User: The target is a Ferritin/DPS protein domain-containing protein from Planctomycetota.

Target sequence: MEDVCELLNDLLVIENRSLPMYLASARPWSGPEGAAAQAELSKIAVDQRRIVDILGGLIVSRGGMVDMGEFPMEFTDLHDLSVSFVLPQIIRRQRSDIVNIQRIAEQLSSDVACRSIAEEALGSAKGHLELLEELASARTVA

Starting minibinder sequence: MELPYEFIFIFDADMKISEIFELAEEFIFKLKEELPSLIDGNLKGTVRQEKDENGDPKYVFTIEYYSN

Reply: Every structure and outcome here is a prediction, and none rests on a binding measurement.

User: What does p.Glu22Tyr + p.Glu25Gln + p.Gly45Leu do to the binder?

Reply: Predicted binding is about the same as for the starting design, which remains the reference. The binder's helix gives up two salt bridges, Glu22 to target Arg49 and Glu25 to target Arg17. In exchange, Gln25 hydrogen-bonds to target Ser25, while Leu45, on the second strand, keeps the backbone bond to target Met68, adds one to Gly69 and leans on Phe71. Gains and losses may cancel.

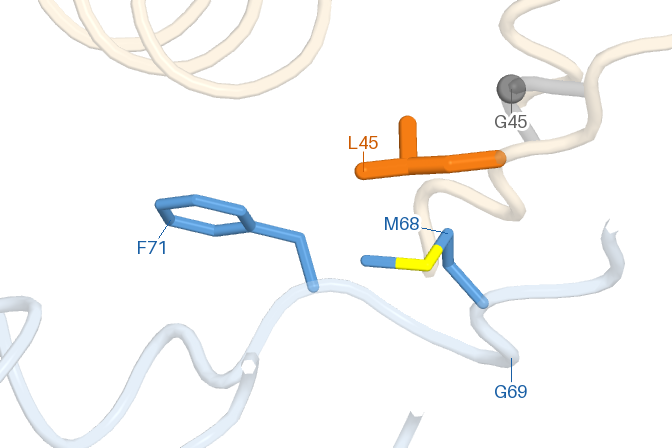
The p.Gly45Leu site beside target Met68, Gly69 and Phe71, with the old side chain gray, the new one orange and the target blue. Here and below, any dashes link polar atoms that lie close in one sampled model; the discussion ignores those that don't recur across predictions.

User: What about p.Gly45Ala + p.Thr46Leu?

Reply: Predicted binding is essentially unchanged. Binder Ala45 rests against target Met68 but lacks the backbone hydrogen bond that glycine makes. Next door, Leu46 keeps threonine's contact with target Met65 and also reaches Asp67, so extra packing may offset the missing bond.

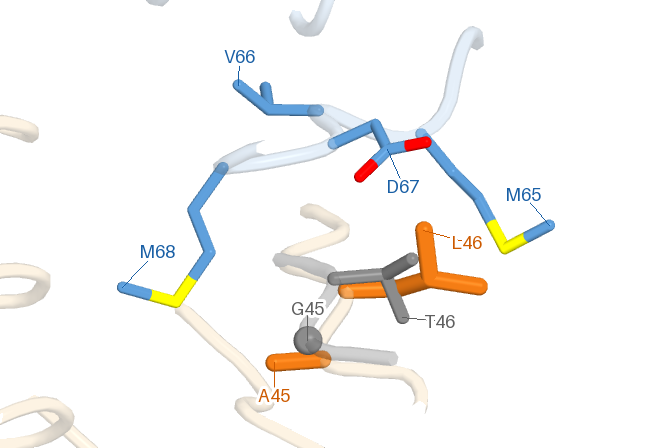
The p.Thr46Leu and p.Gly45Ala sites with target Met65 through Met68.

User: And p.Phe21Leu alone?

Reply: It leaves predicted affinity about level. In the binder's helix, Phe21 touches target Asn16, Val52, Val66 and Met68, whereas the smaller leucine reaches only Met68. Binder Ile28 now meets Met68 too, and Glu25 meets target Phe71, which perhaps compensates.

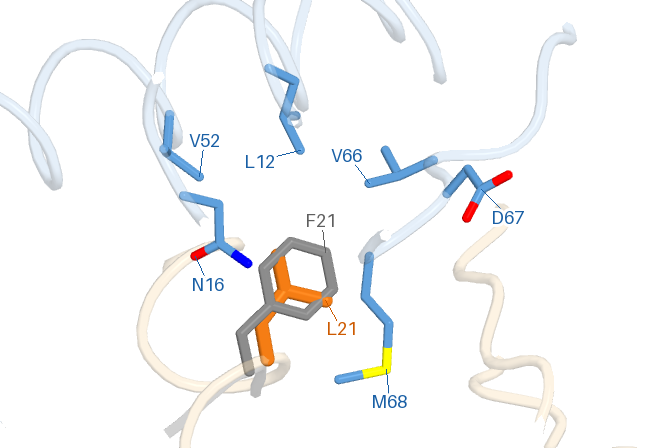
The p.Phe21Leu site among target Asn16, Val52, Val66 and Met68.

User: Does p.Gln49Leu matter?

Reply: No real change in affinity is predicted. Either side chain on the binder's second strand lies against target Val60, and making that contact more hydrophobic brings no evident benefit.

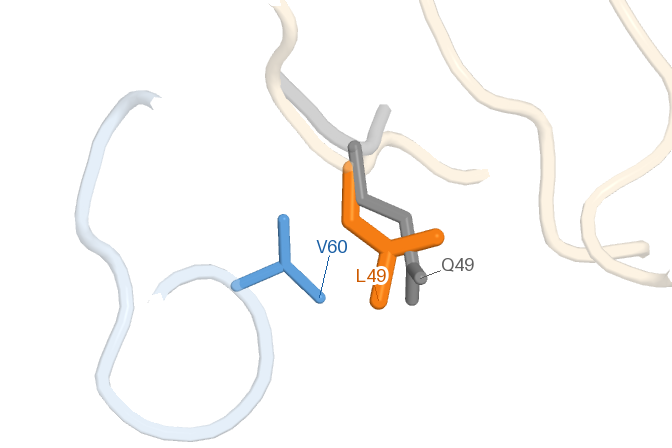
The p.Gln49Leu site next to target Val60.

User: How does p.Phe21Tyr + p.Lys32Glu fare?

Reply: The pair is expected to reduce affinity. Binder Tyr21 hydrogen-bonds to target Arg17 and retains Asn16 and Met68, but leaves Val52 and Val66. The hydroxyl may draw the ring away from those nonpolar partners. Glu32, further along the helix, only grazes target Thr76, although its charge reversal could also contribute.

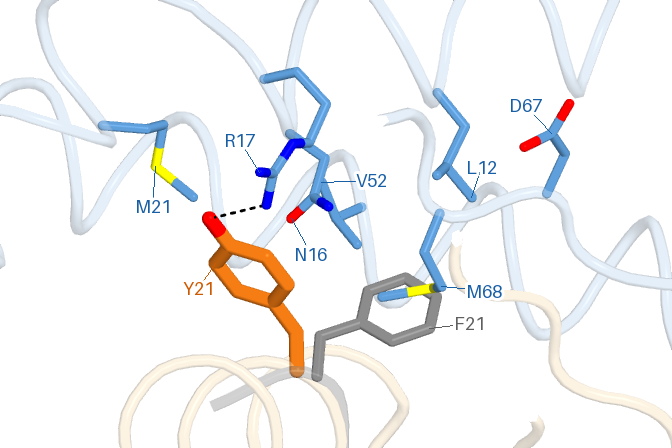
The p.Phe21Tyr site with target Asn16, Arg17, Val52 and Met68.

User: What happens with p.Phe21Trp + p.Asn42Tyr + p.Val47Ile?

Reply: Predicted binding is reduced. Binder Trp21 also leaves the two target valines, lying against Asn16, Arg17, Met68 and Phe71. Loop residue Tyr42 settles on target Glu70, and Ile47 keeps its backbone bond to Val66 while adding contact with Met68. Binder Ala24 and Phe61 lose Met68, so the added bulk may disturb the fit around that methionine.

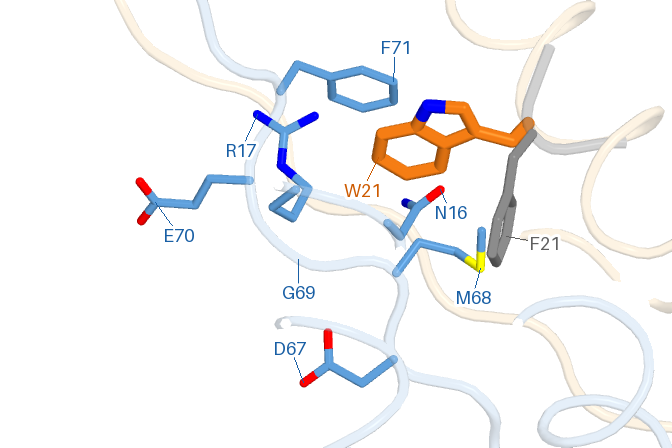
The p.Phe21Trp site with target Asn16, Arg17, Met68 and Phe71.

User: What follows from p.Ile17Ala + p.Ser18Asp + p.Ala24Trp?

Reply: Predicted binding is greatly reduced, and the binder cannot be placed reliably. In the reference, binder Ile17 and Ser18 cradle target Asp53 with backbone hydrogen bonds and the serine hydroxyl, while Ile17 covers Gly56. Aspartate would put negative charge beside Asp53, alanine would remove packing, and tryptophan could crowd target Met68 where Ala24 fits. Any of these might be responsible.

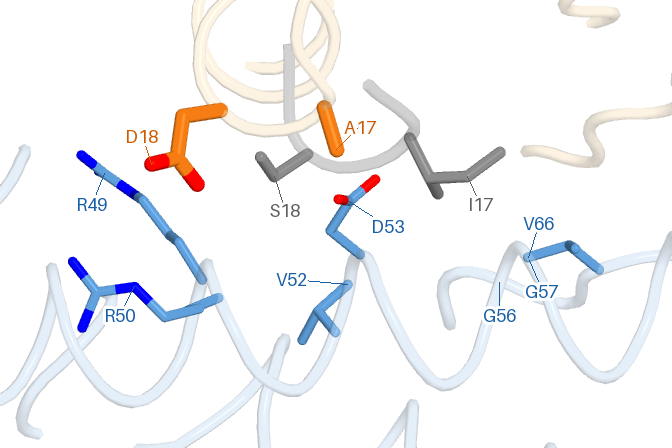
The p.Ile17Ala and p.Ser18Asp sites near target Arg49, Asp53 and Gly56.

User: And p.Glu22Met + p.Val47Pro?

Reply: These are expected to reduce affinity sharply. Binder Pro47 still touches target Val66, but proline has no amide hydrogen to donate, and the backbone bond disappears, as does the one from binder Gly45 to target Met68. Met22 also forfeits the Arg49 salt bridge. Since the first round tolerates losing that bridge, broken strand pairing is the likelier cause.

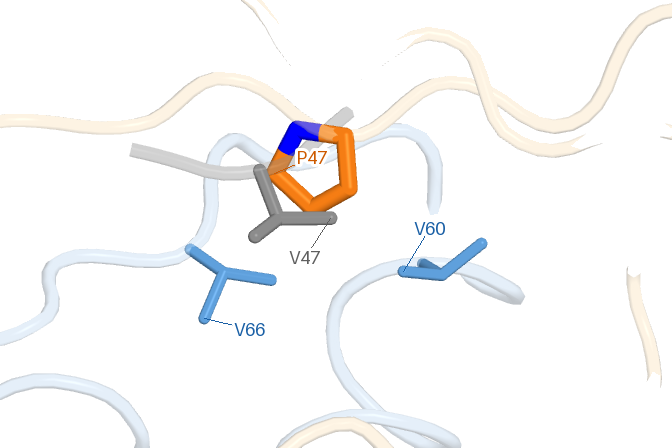
The p.Val47Pro site beside target Val60 and Val66.

User: What does p.Glu22Leu + p.Arg48Pro do?

Reply: It lowers predicted affinity. Binder Leu22 finds no lasting partner to replace target Arg49. Pro48 sits against target Met65, which arginine only brushes, and the backbone bonds to the target survive. Proline may strain the binder's strand, but its effect cannot be separated from the lost salt bridge.

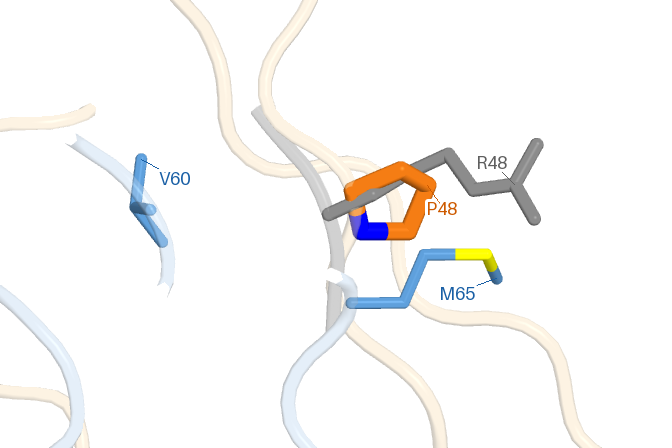
The p.Arg48Pro site near target Val60 and Met65.

User: Is there any effect from p.Lys32Gln?

Reply: Predicted binding holds steady. Neither side chain at this binder helix position keeps in contact with the target, and the positive charge appears dispensable.

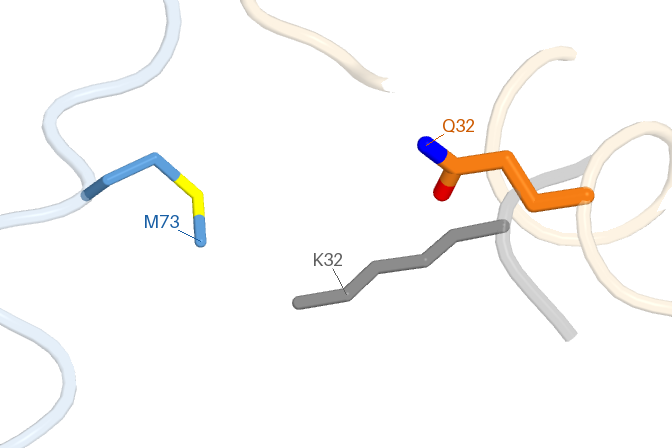
The p.Lys32Gln site with target Met73.

User: What about p.Pro4Leu?

Reply: This substitution is expected to enhance affinity, and the design becomes the reference. Position 4, on the binder's first strand, has no stable target contact before or after, though binder loop residue Asp40 now meets target Phe71 and Met73. The effect seems indirect: leucine restores a backbone amide hydrogen and may help the binder's own sheet settle.

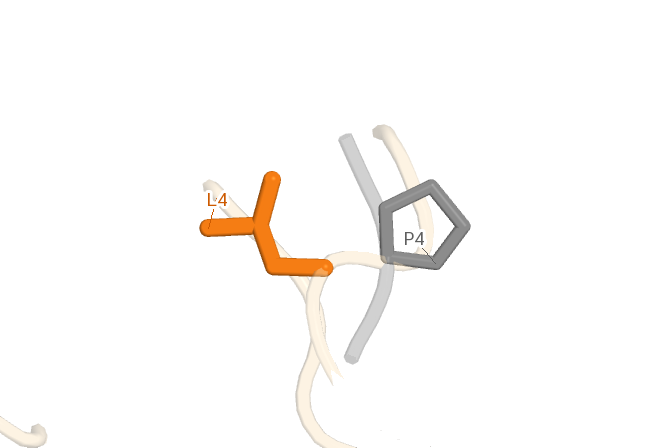
The p.Pro4Leu site, with no target residue near enough to draw.

User: How does p.Lys16Asp + p.Ser18Glu compare with that reference?

Reply: Predicted binding drops steeply, and the binder shifts on the target. Lys16, in the loop before the helix, lies against target Asp53, but Asp16 loses touch. Glu18 replaces serine's hydrogen bonds with a negative charge close to Asp53, and binder Ile17 loses its backbone bond there too. Repulsion probably helps pull this arrangement apart.

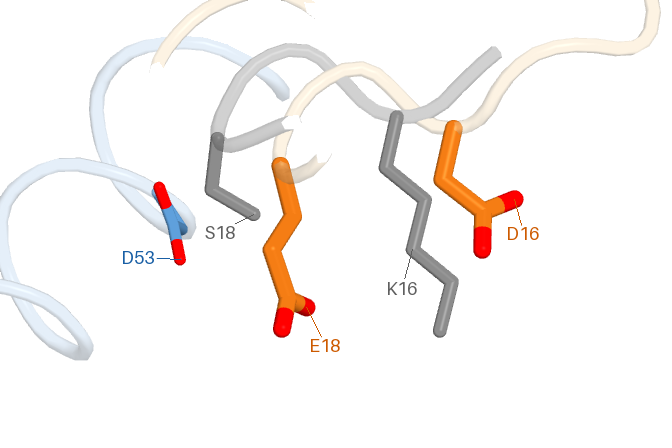
The p.Ser18Glu and p.Lys16Asp sites by target Asp53, with the old binder laid onto the new pose.

User: And p.Lys16Glu + p.Glu25Arg + p.Asp40Arg?

Reply: The combination is expected to reduce affinity, again with a shifted pose. Binder Glu16 brings like charge near target Asp53. Arg25 trades the salt bridge with target Arg17 for hydrogen bonds to Asn16 and contact with Phe71, while Arg40 lets go of Phe71 and Met73. The reversed charges at 16 and 25 both look poorly matched to the target, though neither is tested alone.

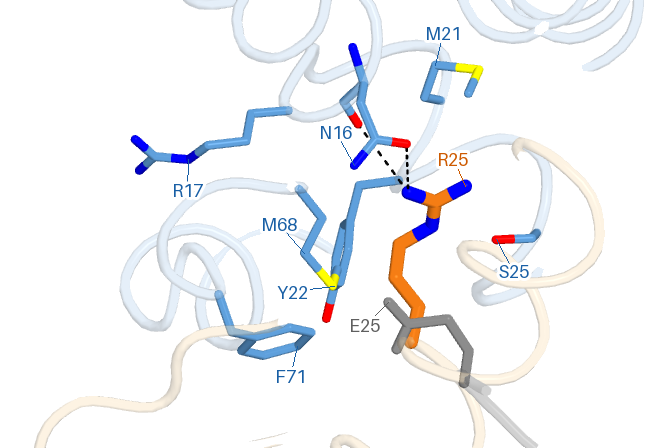
The p.Glu25Arg site near target Asn16, Arg17 and Phe71.

User: What does p.Val47Phe do alone?

Reply: Predicted binding is reduced. Binder Phe47 keeps both the backbone bond and the packing with target Val66, so the contacts do not explain the decline. The ring may be too bulky for a spot that suits valine.

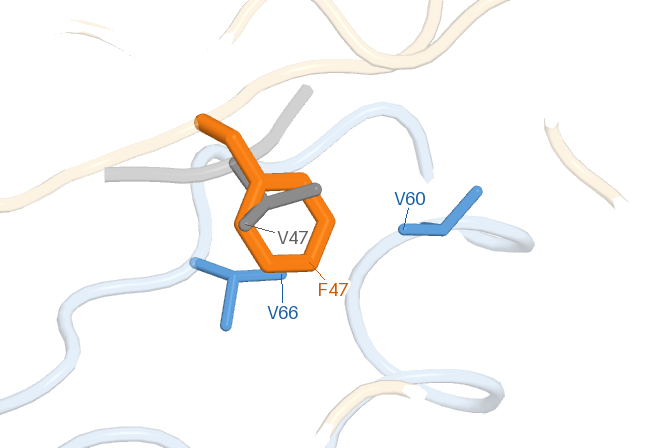
The p.Val47Phe site beside target Val60 and Val66.

User: What about p.Phe21Gln + p.Gly45Asn + p.Phe61Arg?

Reply: A large loss of affinity is predicted, with no dependable placement of the binder. All three original residues meet target Met68: Phe21 from the helix, Gly45 through its backbone and Phe61 from the third strand. Polar and charged replacements plausibly strip away the methionine's nonpolar surroundings and may also destabilize the binder's core.

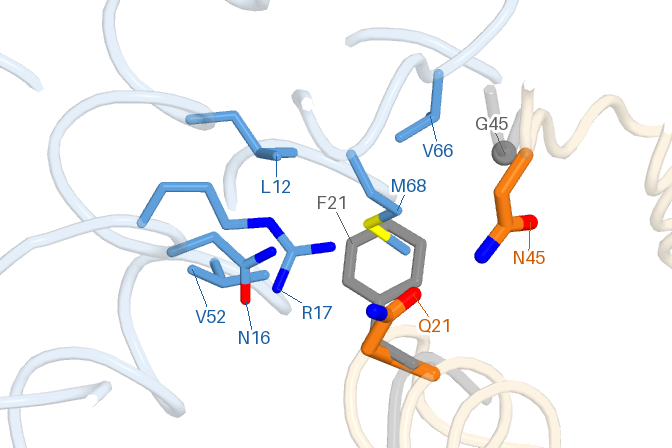
The p.Phe21Gln and p.Gly45Asn sites with target Asn16, Val52, Val66 and Met68.

User: How does p.Phe29Leu + p.Glu34Phe + p.Gly45Ser turn out?

Reply: Predicted affinity falls. Binder Ser45 preserves the backbone bond to target Met68 and adds packing, while helix positions 29 and 34 stay off the target. Binder Asp40 loses target Phe71, but the contacts offer no clear explanation.

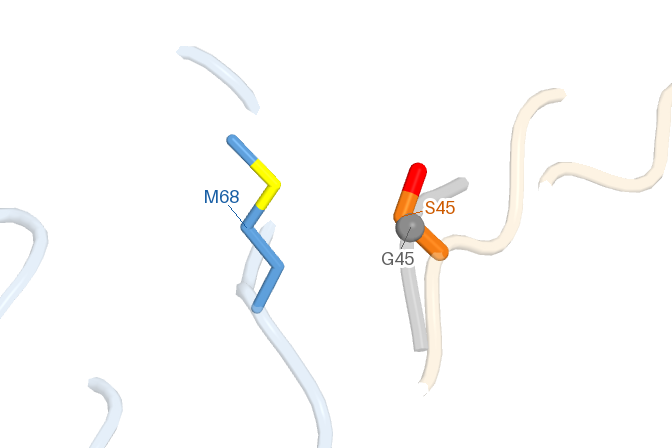
The p.Gly45Ser site next to target Met68.

User: And p.Met1Ser + p.Glu25Asp?

Reply: Predicted binding is improved, making this the new reference, with Leu4 retained. Binder Asp25 keeps the salt bridge to target Arg17 and touches Phe71 in place of Met68. Binder Ile17 gains target Val66, while Phe21 loses Asn16 and Asp40 loses both its contacts. The shorter acid may hold the bridge with less flexibility to give up, but Ser1, though away from the target, could share the credit.

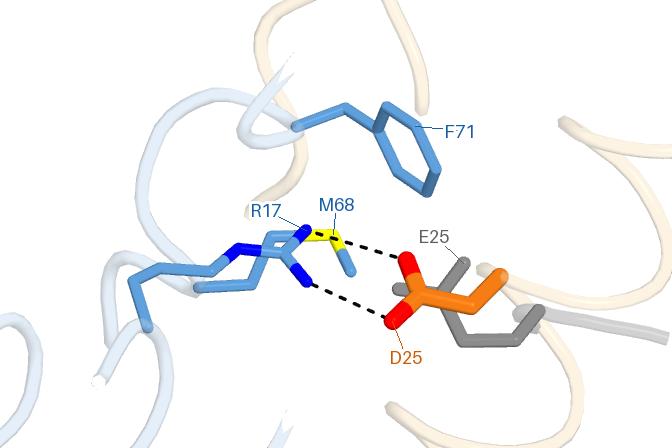
The p.Glu25Asp site with target Arg17, Met68 and Phe71.

User: What does p.Phe21Leu do in this background?

Reply: Once more, predicted binding is about unchanged, so phenylalanine stays. Binder Leu21 keeps target Met68 and gives up Val52 and Val66, while Ser18 picks up Val52. This suggests that hydrophobic contact with Met68 matters more than an aromatic ring, and that leaving the valines cannot alone explain the tyrosine and tryptophan rounds.

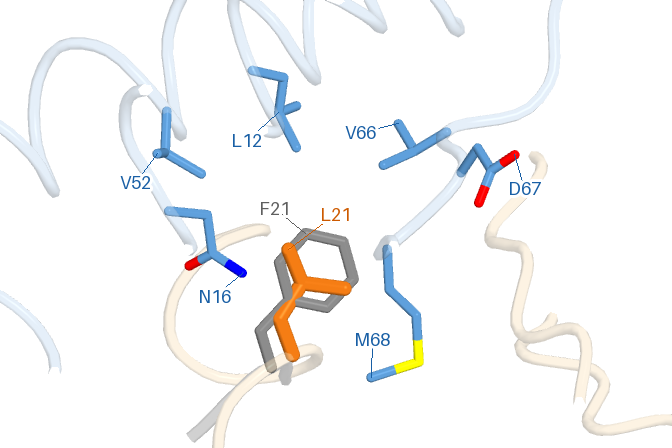
The p.Phe21Leu site in this background, near target Val52, Val66 and Met68.

User: What about p.Lys16Gly + p.Ala24Gly + p.Tyr66Phe?

Reply: Together they are expected to enhance affinity, and they are carried forward. Binder Gly16 and Gly24 now only skim target Asp53 and Met68, respectively, and position 66 on the third strand remains off the target. Binder Ser18 gains target Val52, Phe21 swaps Val52 for Asp67, and Asp40 regains Met73, while Asp25 loses Phe71. Smaller residues may let the helix reseat, but no single substitution can be credited.

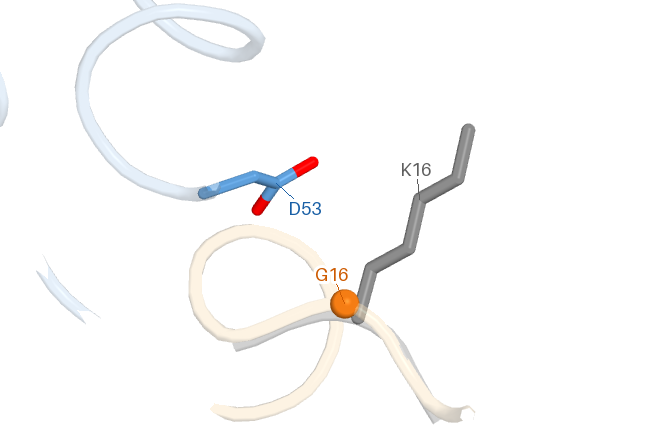
The p.Lys16Gly site beside target Asp53.

User: Which design is best overall?

Reply: The one carrying p.Met1Ser + p.Pro4Leu + p.Lys16Gly + p.Ala24Gly + p.Glu25Asp + p.Tyr66Phe. Its predicted binding is much improved over the start, and its interface is modelled with confidence.

Final sequence: SELLYEFIFIFDADMGISEIFELGDEFIFKLKEELPSLIDGNLKGTVRQEKDENGDPKYVFTIEYFSN

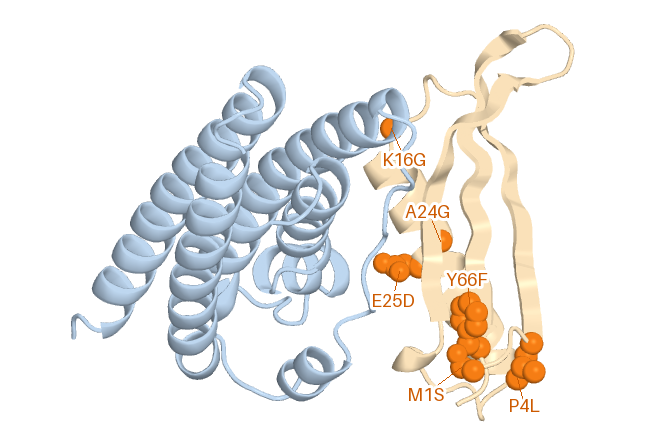
The final complex, with the target pale blue, the binder pale orange and side chains that differ from the start as orange spheres.

User: What does this target want from a binder?

Reply: The predictions favor a binder strand paired with the target's loop, through backbone bonds from Gly45 to target Met68 and from Val47 to target Val66. Valine suits 47, while 45 seems more tolerant. Hydrophobic binder residues cover Met68, with phenylalanine or leucine at 21 and phenylalanine at 61, and Gln49 and Tyr59 rest on target Val60.

On the binder's helix, the predictions favor Ile17 and the small hydroxyl of Ser18 at target Asp53, along with acids at 22 and 25 facing target Arg49 and Arg17, although those salt bridges can apparently be traded for other contacts. Glycine fits at 16 and 24, and leucine at 4 helps from outside the interface.

They disfavor phenylalanine at 47 and, judging from combined substitutions, acids at 16 or 18, proline at 47 or 48, larger or polar residues at 21, and positive charge at 25 or 61.